The target was a Panacea domain-containing protein from Nitrobacteraceae, similar to the antitoxin SocA. Its site was a hydrophobic patch bordered by charged side chains and exposed backbone. None of the binders described here was made or assayed, and all structures and outcomes were computed.

Target sequence: MFVSRDREKLINAIIYFLGATKHAHTLKLFKLLNFADFEHFRQAGRTIFGLDYRALPMGPVPTKLFEELKRGGDGDLKAAIAVVPVKDDINDALLRRDLKAKAKFDKQYFSKREIKIIERIAELFRDLKAEDMSEFSHQKGEPWRKVYGQKGEGSGRLIAPDLSLDSEPLIKDAPIISRDELEDRRNLLKDIA

Starting minibinder, 63 residues: MSPEEIAERGGYDADELAEEVKRAVEAVDDPEIKALIIAFFEAFLREEIGFDDDQIRRMLRRL

In silico complex, binder last:
């Protein structure tokens, strides 16, 4: 029996991204997680976190994580992050809400490939705001855009991670899983019940 | 905040996004997904743009 560490990886990836990047609001965090998941799928034929992303107007949204964050987070997530309001010094108006890590990153749950991907994604997008990330990536064939469409024709649909196989890579010289190897993994997963 | 500063914040115009969200909601049959799109738009207005409750309410009425 295989025991998944997806939750521990998710919590620690959130901790890492919040500490390693700027402007880490909810949408940026979701884009970082999506890019990491889909890059890992592109290289190895499976995601890191096991999240399901839907194509919303603002970008890819892991819906279960979003709903959890709206409730304030379950115990482990709530212990790991804080929401910090940022207000205008002159008129006290709320400008935004930042997310900050409260816990220390623990890399023990990750493979070497997973760590390299997370670190590289954080480096690529360190200074970008969420609204700039898709434009900056210049990723031809971006999975979110392929599903969402030009006018939102695919709004709310799940974004299949295998679309990452047809997109331009975010990480230069990274390996790509072959279609034969991907089929082998899919057949193995069907045999594990 | 000046119009130039708003325009240069990385491509999000709240009015344009509201029209995009309206089209996206209209394209969806599943009421749970419609609600998700709207809830995330509200969160975006509050967290990224900094709208207060009255501004959010007015924006949501356009949907």
């Amino acid at each position: 029996m295989f025991v998944s560490r997806d939750r521990e990886k998710l919590i620690n990836a959130i901790i890492y991204f919040l500490g390693a990047t700027k402007h880490a609001h909810t949408l940026k965090l979701f884009k970082l997680l999506n890019f990491a998941d889909f890059e890992h799928f592109r290289q190895a034929g499976r995601t890191i976190f096991g999240l399901d992303y839907r194509a919303l107007p603002m970008g890819p949204v892991p819906t279960k994580l979003f709903e959890e964050l709206k409730r304030g987070g379950d115990g482990d997530l709530k212990a790991a992050i804080a929401v910090v309001p940022v207000k205008d010094d002159i008129n006290d108006a709320l400008l935004r809400r930042d997310l900050k890590a409260k816990a220390k990153f623990d890399k023990q749950y990750f493979s070497k490939r997973e760590i390299k991907i997370i670190e590289r994604i954080a480096e690529l997008f360190r200074d970008l705001k969420a609204e700039d990330m898709s434009e900056f990536s210049h990723q031809k064939g971006e999975p979110w855009r392929k599903v969402y469409g030009q006018k939102g024709e695919g709004s709310g649909r799940l974004i299949a991670p295998d679309l990452s196989l047809d997109s331009e890579p975010l990480i230069k010289d990274a390996p790509i899983i072959s279609r034969d190897e991907l089929e082998d993994r899919r057949n193995l997963l069907k045999d594990i019940a | 905040m000046s119009p130039e500063e708003i325009a240069e914040r990385g491509g999000y115009d709240a009015d344009e996004l509201a029209e995009e969200v309206k089209r996206a909601v209209e394209a969806v049959d599943d009421p749970e997904i419609k609600a998700l799109i709207i809830a995330f738009f509200e969160a975006f207005l509050r967290e990224e743009i900094g709208f207060d409750d009255d501004q959010i309410r007015r924006m949501l009425r356009r949907l």

The binder initially laid its third helix across the site, with Phe40 among target Leu27, Phe30, Leu56, Met58, Val61 and Phe66. Its second helix ran past target Pro57, Tyr148 and Ser155. Each trial modified the working design, meaning the best design up to that point. Residues below belong to the binder unless assigned to the target.

Trial 1 changed Ala24 to Met, Ile33 to Glu, Phe40 to Thr and Arg46 to Tyr, and was predicted to be strongly deleterious. The variant could not be placed reliably on the target, so its contacts were unknown. Threonine was probably too small and polar to replace the Phe40 ring, although the other substitutions may have contributed.

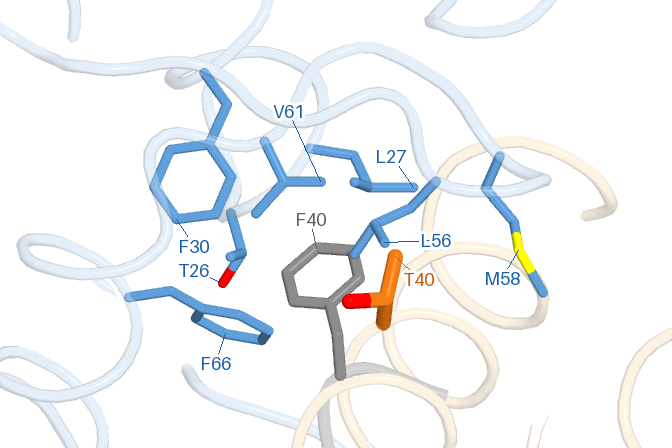
Phe40 to Thr amid target Leu27, Phe30, Met58 and Phe66, with the old side chain gray, the new one orange and target residues blue. Dashes in these pictures mark polar contacts in a single prediction; only those that persist from model to model count as bonds in the text.

Trial 2 combined Glu20 to Lys, Ala24 to Ser, Ile33 to Gln and Glu48 to Ile, which together were predicted to destabilize the complex. Lys20 lacked the glutamate's hydrogen bond to target Tyr148, and residue 48 moved from target His25 to Thr26 and Phe66. The whole binder shifted, separating Leu36 from target Thr63 and Ala39 from target Phe66, which suggested a poorer fit for the third helix.

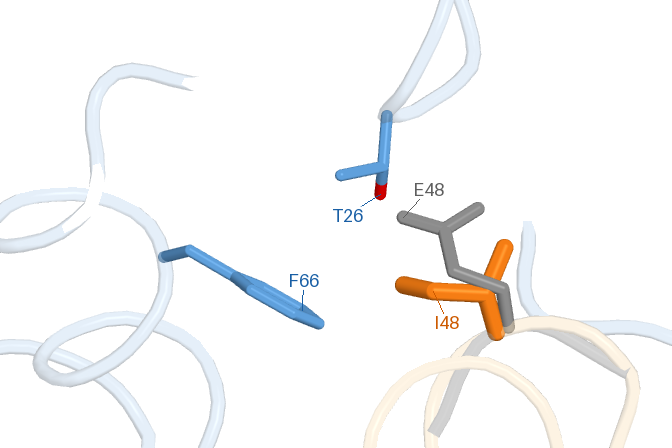
Glu48 to Ile near target Thr26 and Phe66, with the old binder superimposed on the new pose.

In trial 3, Leu36 to Tyr and Arg46 to Lys were predicted to destabilize the complex greatly. Tyr36 gained a hydrogen bond to target Glu67 but gave up the leucine's contact with target Phe66, while Lys46 kept a positive charge beside target Arg97. Ala24 also disengaged from target Pro57 and Ser155. The new polar bond apparently could not offset these losses.

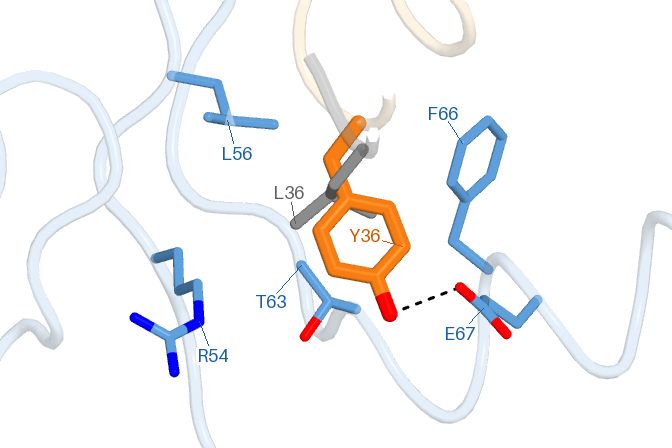
Leu36 to Tyr beside target Thr63, Phe66 and Glu67.

Trial 4 paired Ala39 to Val with Glu47 to Ile, and the predicted effect was strongly deleterious. Glu47 had hydrogen-bonded to target Thr26 and, through its backbone, to target Arg97. Ile47 made neither bond, and Val39 lost the alanine's contact with target Phe66. Removing a polar anchor was a plausible cause, especially as Phe40 also drew away from target Leu27.

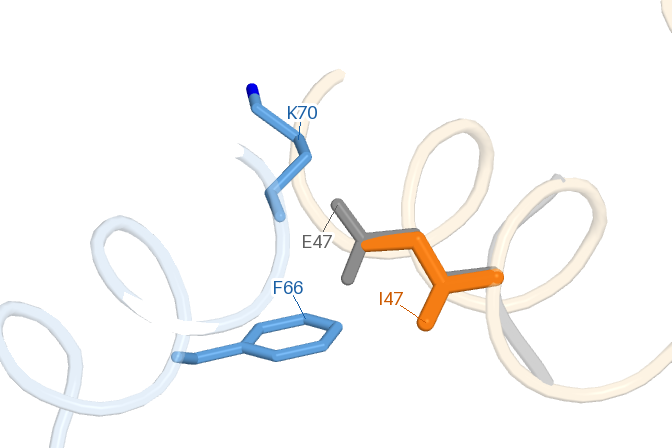
Glu47 to Ile with target Phe66 and Lys70, the old binder overlaid on the new pose.

Gly10 to Arg and Ile33 to Gln, in trial 5, were predicted to be neutral. Arg10 formed a salt bridge with target Glu131, which glycine had only grazed, whereas Gln33 loosened the isoleucine's contacts with target Arg54 and Gly156. The effects may have cancelled or both been small, and neither substitution was kept.

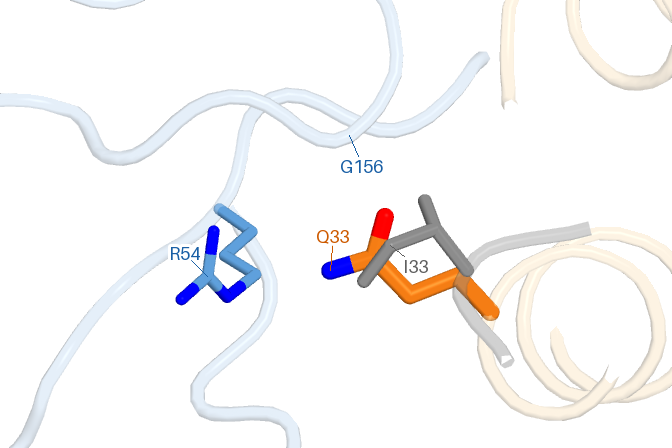
Ile33 to Gln next to target Arg54 and Gly156.

Trial 6 introduced Leu17 to Tyr and Glu48 to Leu, a pair predicted to be deleterious. The larger Tyr17 reached target Met58, and Leu48 rested against target Thr26, removing a negative charge from beside target Glu131. However, the hydrogen bonds from Glu47 to target Thr26 and from Ala24 to target Ser155 disappeared, which may have outweighed those gains.

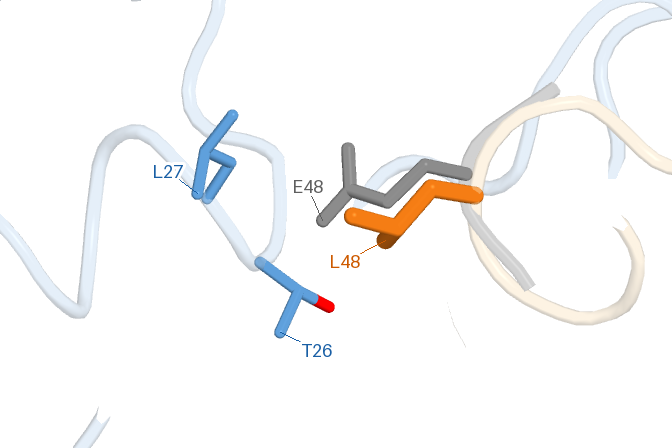
Glu48 to Leu near target Thr26 and Leu27, with the old binder aligned to the new pose.

In trial 7, Glu32 to His and Arg46 to Gln were predicted to stabilize the complex. Glu32 had lacked a consistent partner, but His32 hydrogen-bonded to target Glu67. Gln46 removed the positive charge beside target Arg97, lay along target Leu94, Leu95 and Arg96, and bonded to the backbone of target Leu94. Neutral polar groups probably suited these charged edges, though their separate contributions were unresolved. Glu47 also gained a bond to the backbone of target Leu27. Both substitutions entered the working design.

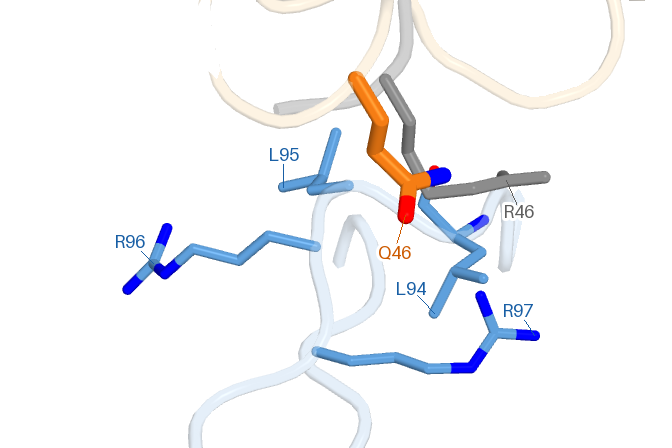
Arg46 to Gln along target Leu94 through Arg97, with the old binder superimposed on the new pose.

Trial 8 changed Glu20 to Leu and His32 to Gln, and a large destabilization of the complex was predicted. Leu20 touched target Pro57 but could not reproduce the hydrogen bond to the hydroxyl of target Tyr148. Gln32 still bonded to target Glu67, though without the close fit of the histidine ring. Either loss could have mattered.

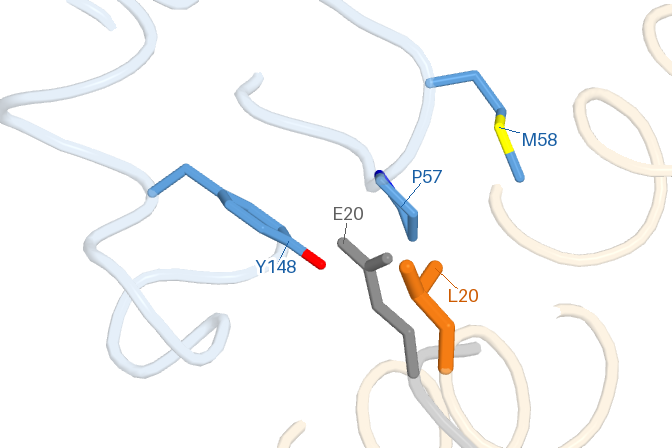
Glu20 to Leu among target Pro57, Met58 and Tyr148.

Trial 9 comprised Ala27 to Glu, Leu36 to Asp, Phe44 to Leu and Asp52 to Asn, and was predicted to be deleterious. Asp36 formed a salt bridge with target Lys70, but left target Phe66 and placed a negative charge beside target Glu67, probably a poor exchange. Leu44 retained the phenylalanine's partners, Glu27 met target Glu153, and Asn52 lost the aspartate's contact with target Ala93.

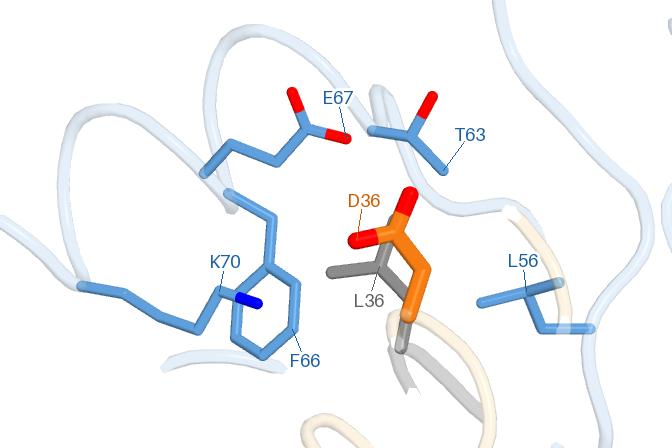
Leu36 to Asp beside target Thr63, Phe66, Glu67 and Lys70.

For Ala27 to Pro and Phe40 to Tyr, in trial 10, the prediction was neutral. Tyr40 contacted the same hydrophobic target residues as phenylalanine, suggesting that the pocket tolerated a hydroxyl when the ring was preserved. Pro27, like alanine, only skimmed the target loop around Gly152. The working design stayed unchanged.

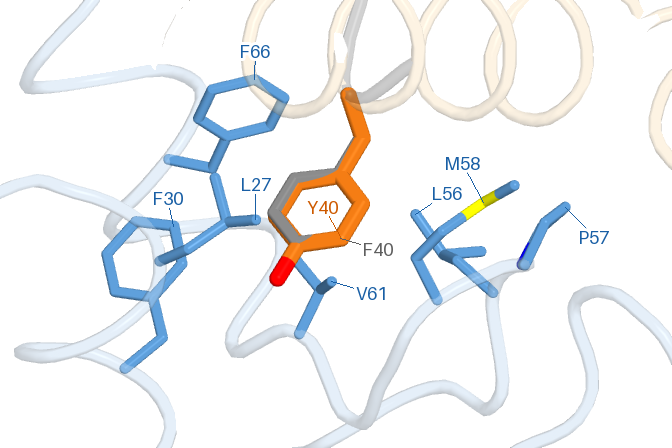
Phe40 to Tyr amid target Leu27, Phe30, Leu56, Met58, Val61 and Phe66.

Trial 11 brought together Glu20 to Ala, Leu36 to Thr, Glu47 to Asn and Glu48 to Met, and was predicted to destabilize the complex severely. Glu47 had bonded to target Thr26 and the backbone of target Thr26 and Leu27, whereas Asn47 lay by target Leu95 and Arg96 in a shifted pose. Ala20 lost the bond to target Tyr148, Thr36 retained only target Thr63, and Met48 only target Leu27. Losing several polar anchors at once probably let the binder slide.

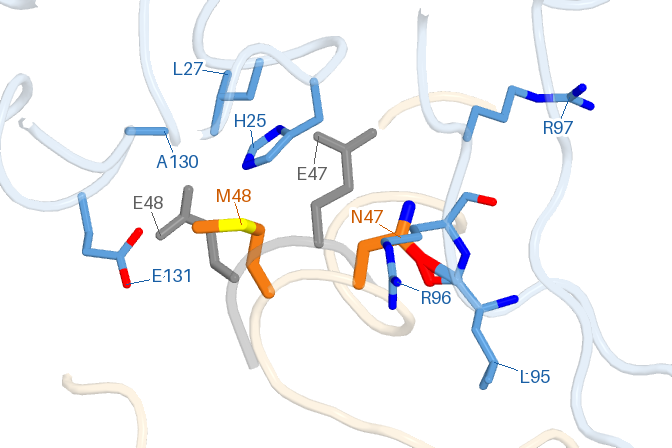
Glu47 to Asn and Glu48 to Met near target His25, Leu27, Leu95, Arg96 and Glu131.

In trial 12, Ala39 to Trp and Glu47 to Thr were predicted to be strongly deleterious. Despite its bulk, Trp39 reached only the alanine's partners, target Phe66 and Lys70. Thr47 leaned against target Arg96 and Arg97, abandoning the hydrogen bonds around target Thr26. Threonine presumably lacked the reach and charge to stand in for glutamate.

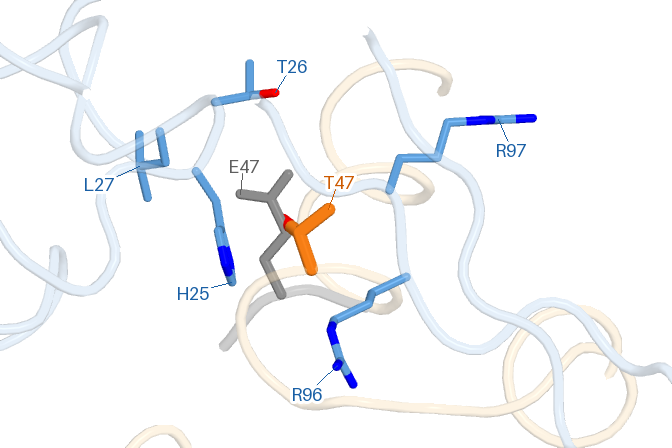
Glu47 to Thr with target His25, Thr26, Leu27, Arg96 and Arg97.

Trial 13 changed Ile33 to Val and Phe44 to Leu, which were predicted to destabilize the complex. Residue 33 traded target Arg54 for Gly156, and Leu44 held target Met58 but lost target Leu27. Glu47 also lost its bond to the backbone of target Leu27, and Leu36 parted from target Phe66. The smaller side chains may have altered how the whole helix sat.

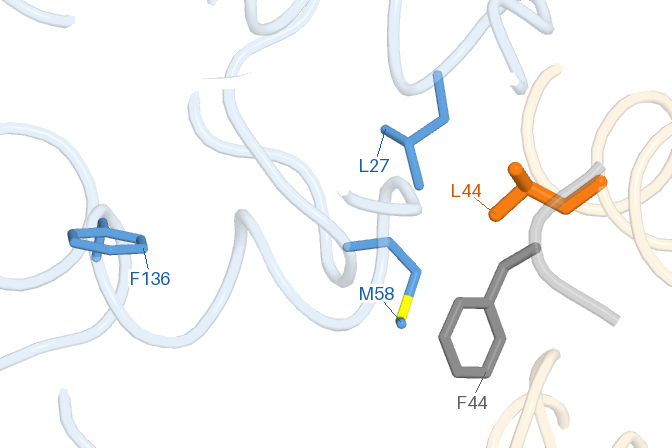
Phe44 to Leu near target Leu27, Met58 and Phe136.

Trial 14 combined Gly10 to Ala, Ala24 to Gly, Val28 to Thr and Glu48 to Gln, a set predicted to be beneficial. Gln48 lay against target Leu27, Ala130 and Glu131, giving up a hydrogen bond to the target backbone but ending the confrontation between two acids. Gly24 left target Pro57 yet kept its backbone bond to target Ser155, and Arg23 gained a bond to the backbone of target Lys151. Ala10 had no lasting contact, and Thr28 touched target Ser155 more lightly than valine had. Relief of charge repulsion was a plausible explanation, although no variant isolated it. All four substitutions were carried forward.

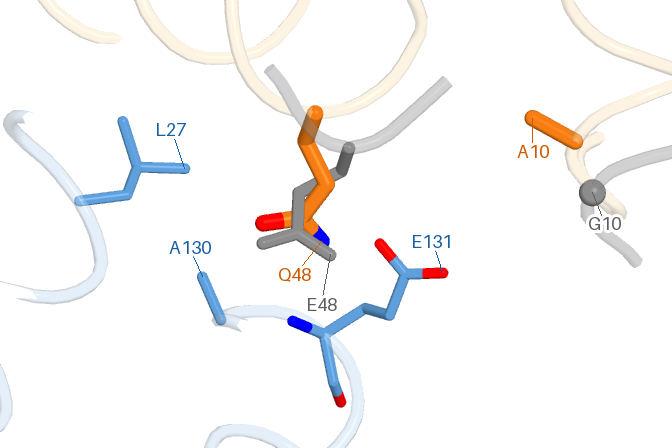
Glu48 to Gln and Gly10 to Ala with target Leu27, Ala130 and Glu131.

In trial 15, Ala39 to Val, Phe40 to Ser, Phe44 to Tyr and Gln48 to Asp were predicted to be deleterious. Val39 and Tyr44 preserved their predecessors' contacts, but Ser40 reached only target Phe66, probably leaving the hydrophobic pocket underfilled. The shorter Asp48 made only glancing contact with target Leu27 and Ala130.

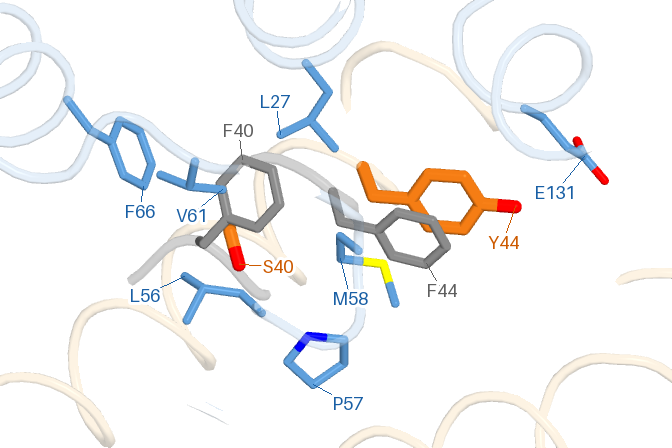
Phe40 to Ser and Phe44 to Tyr among target Leu27, Leu56, Met58, Val61 and Phe66.

Trial 16 paired Ala43 to Leu with Leu60 to Val and was predicted to be neutral. Leu43 reached target Thr26 and Leu27, where alanine had made little contact, but Phe44 and Gln48 both left target Leu27. Contact thus seemed to be redistributed, even though Gln48 gained a hydrogen bond to target Glu131. Residue 60 remained outside the interface, and neither substitution was retained.

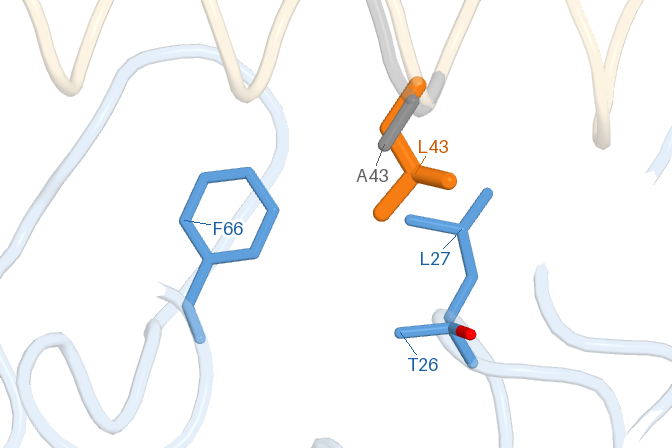
Ala43 to Leu beside target Thr26, Leu27 and Phe66.

The best design overall came from trial 14 and carried Gly10 to Ala, Ala24 to Gly, Val28 to Thr, Glu32 to His, Arg46 to Gln and Glu48 to Gln. Together these were predicted to be strongly beneficial relative to the start, and the interface was modelled with confidence.

Final sequence: MSPEEIAERAGYDADELAEEVKRGVEATDDPHIKALIIAFFEAFLQEQIGFDDDQIRRMLRRL

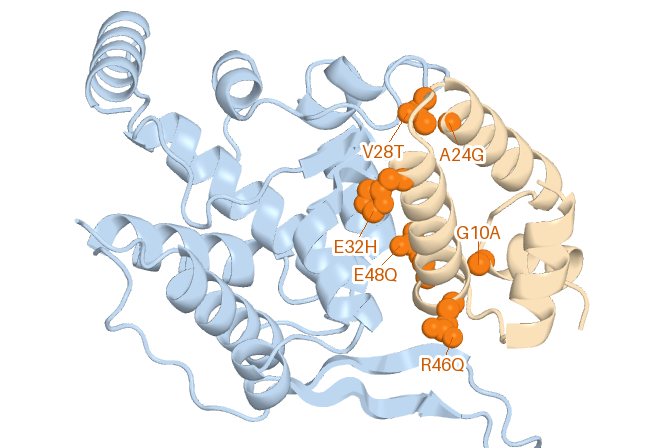
The final complex, with the target pale blue, the binder pale orange and side chains that differ from the start as orange spheres.

The predictions favored a binder helix with a hydrophobic center and polar ends. Position 40 called for an aromatic ring, phenylalanine or tyrosine, in the pocket lined by target Leu27, Phe30, Leu56, Met58, Val61 and Phe66. Leu36 and Phe44 flanked it, and every variant replacing either fared worse. The favored polar anchors were Glu47, bonded around target Thr26 and Leu27, and Glu20, bonded to target Tyr148. At the charged edges, the predictions preferred neutral polar side chains: His32 by target Glu67, Gln46 by target Arg97 and Gln48 by target Glu131.

They disfavored small polar residues at position 40, loss of either anchoring glutamate, and like charges facing each other. Variants that removed the charge at position 46 or 48 with tyrosine or a hydrophobic side chain also fared poorly. Because every trial changed several residues, these preferences remained inferences from combinations.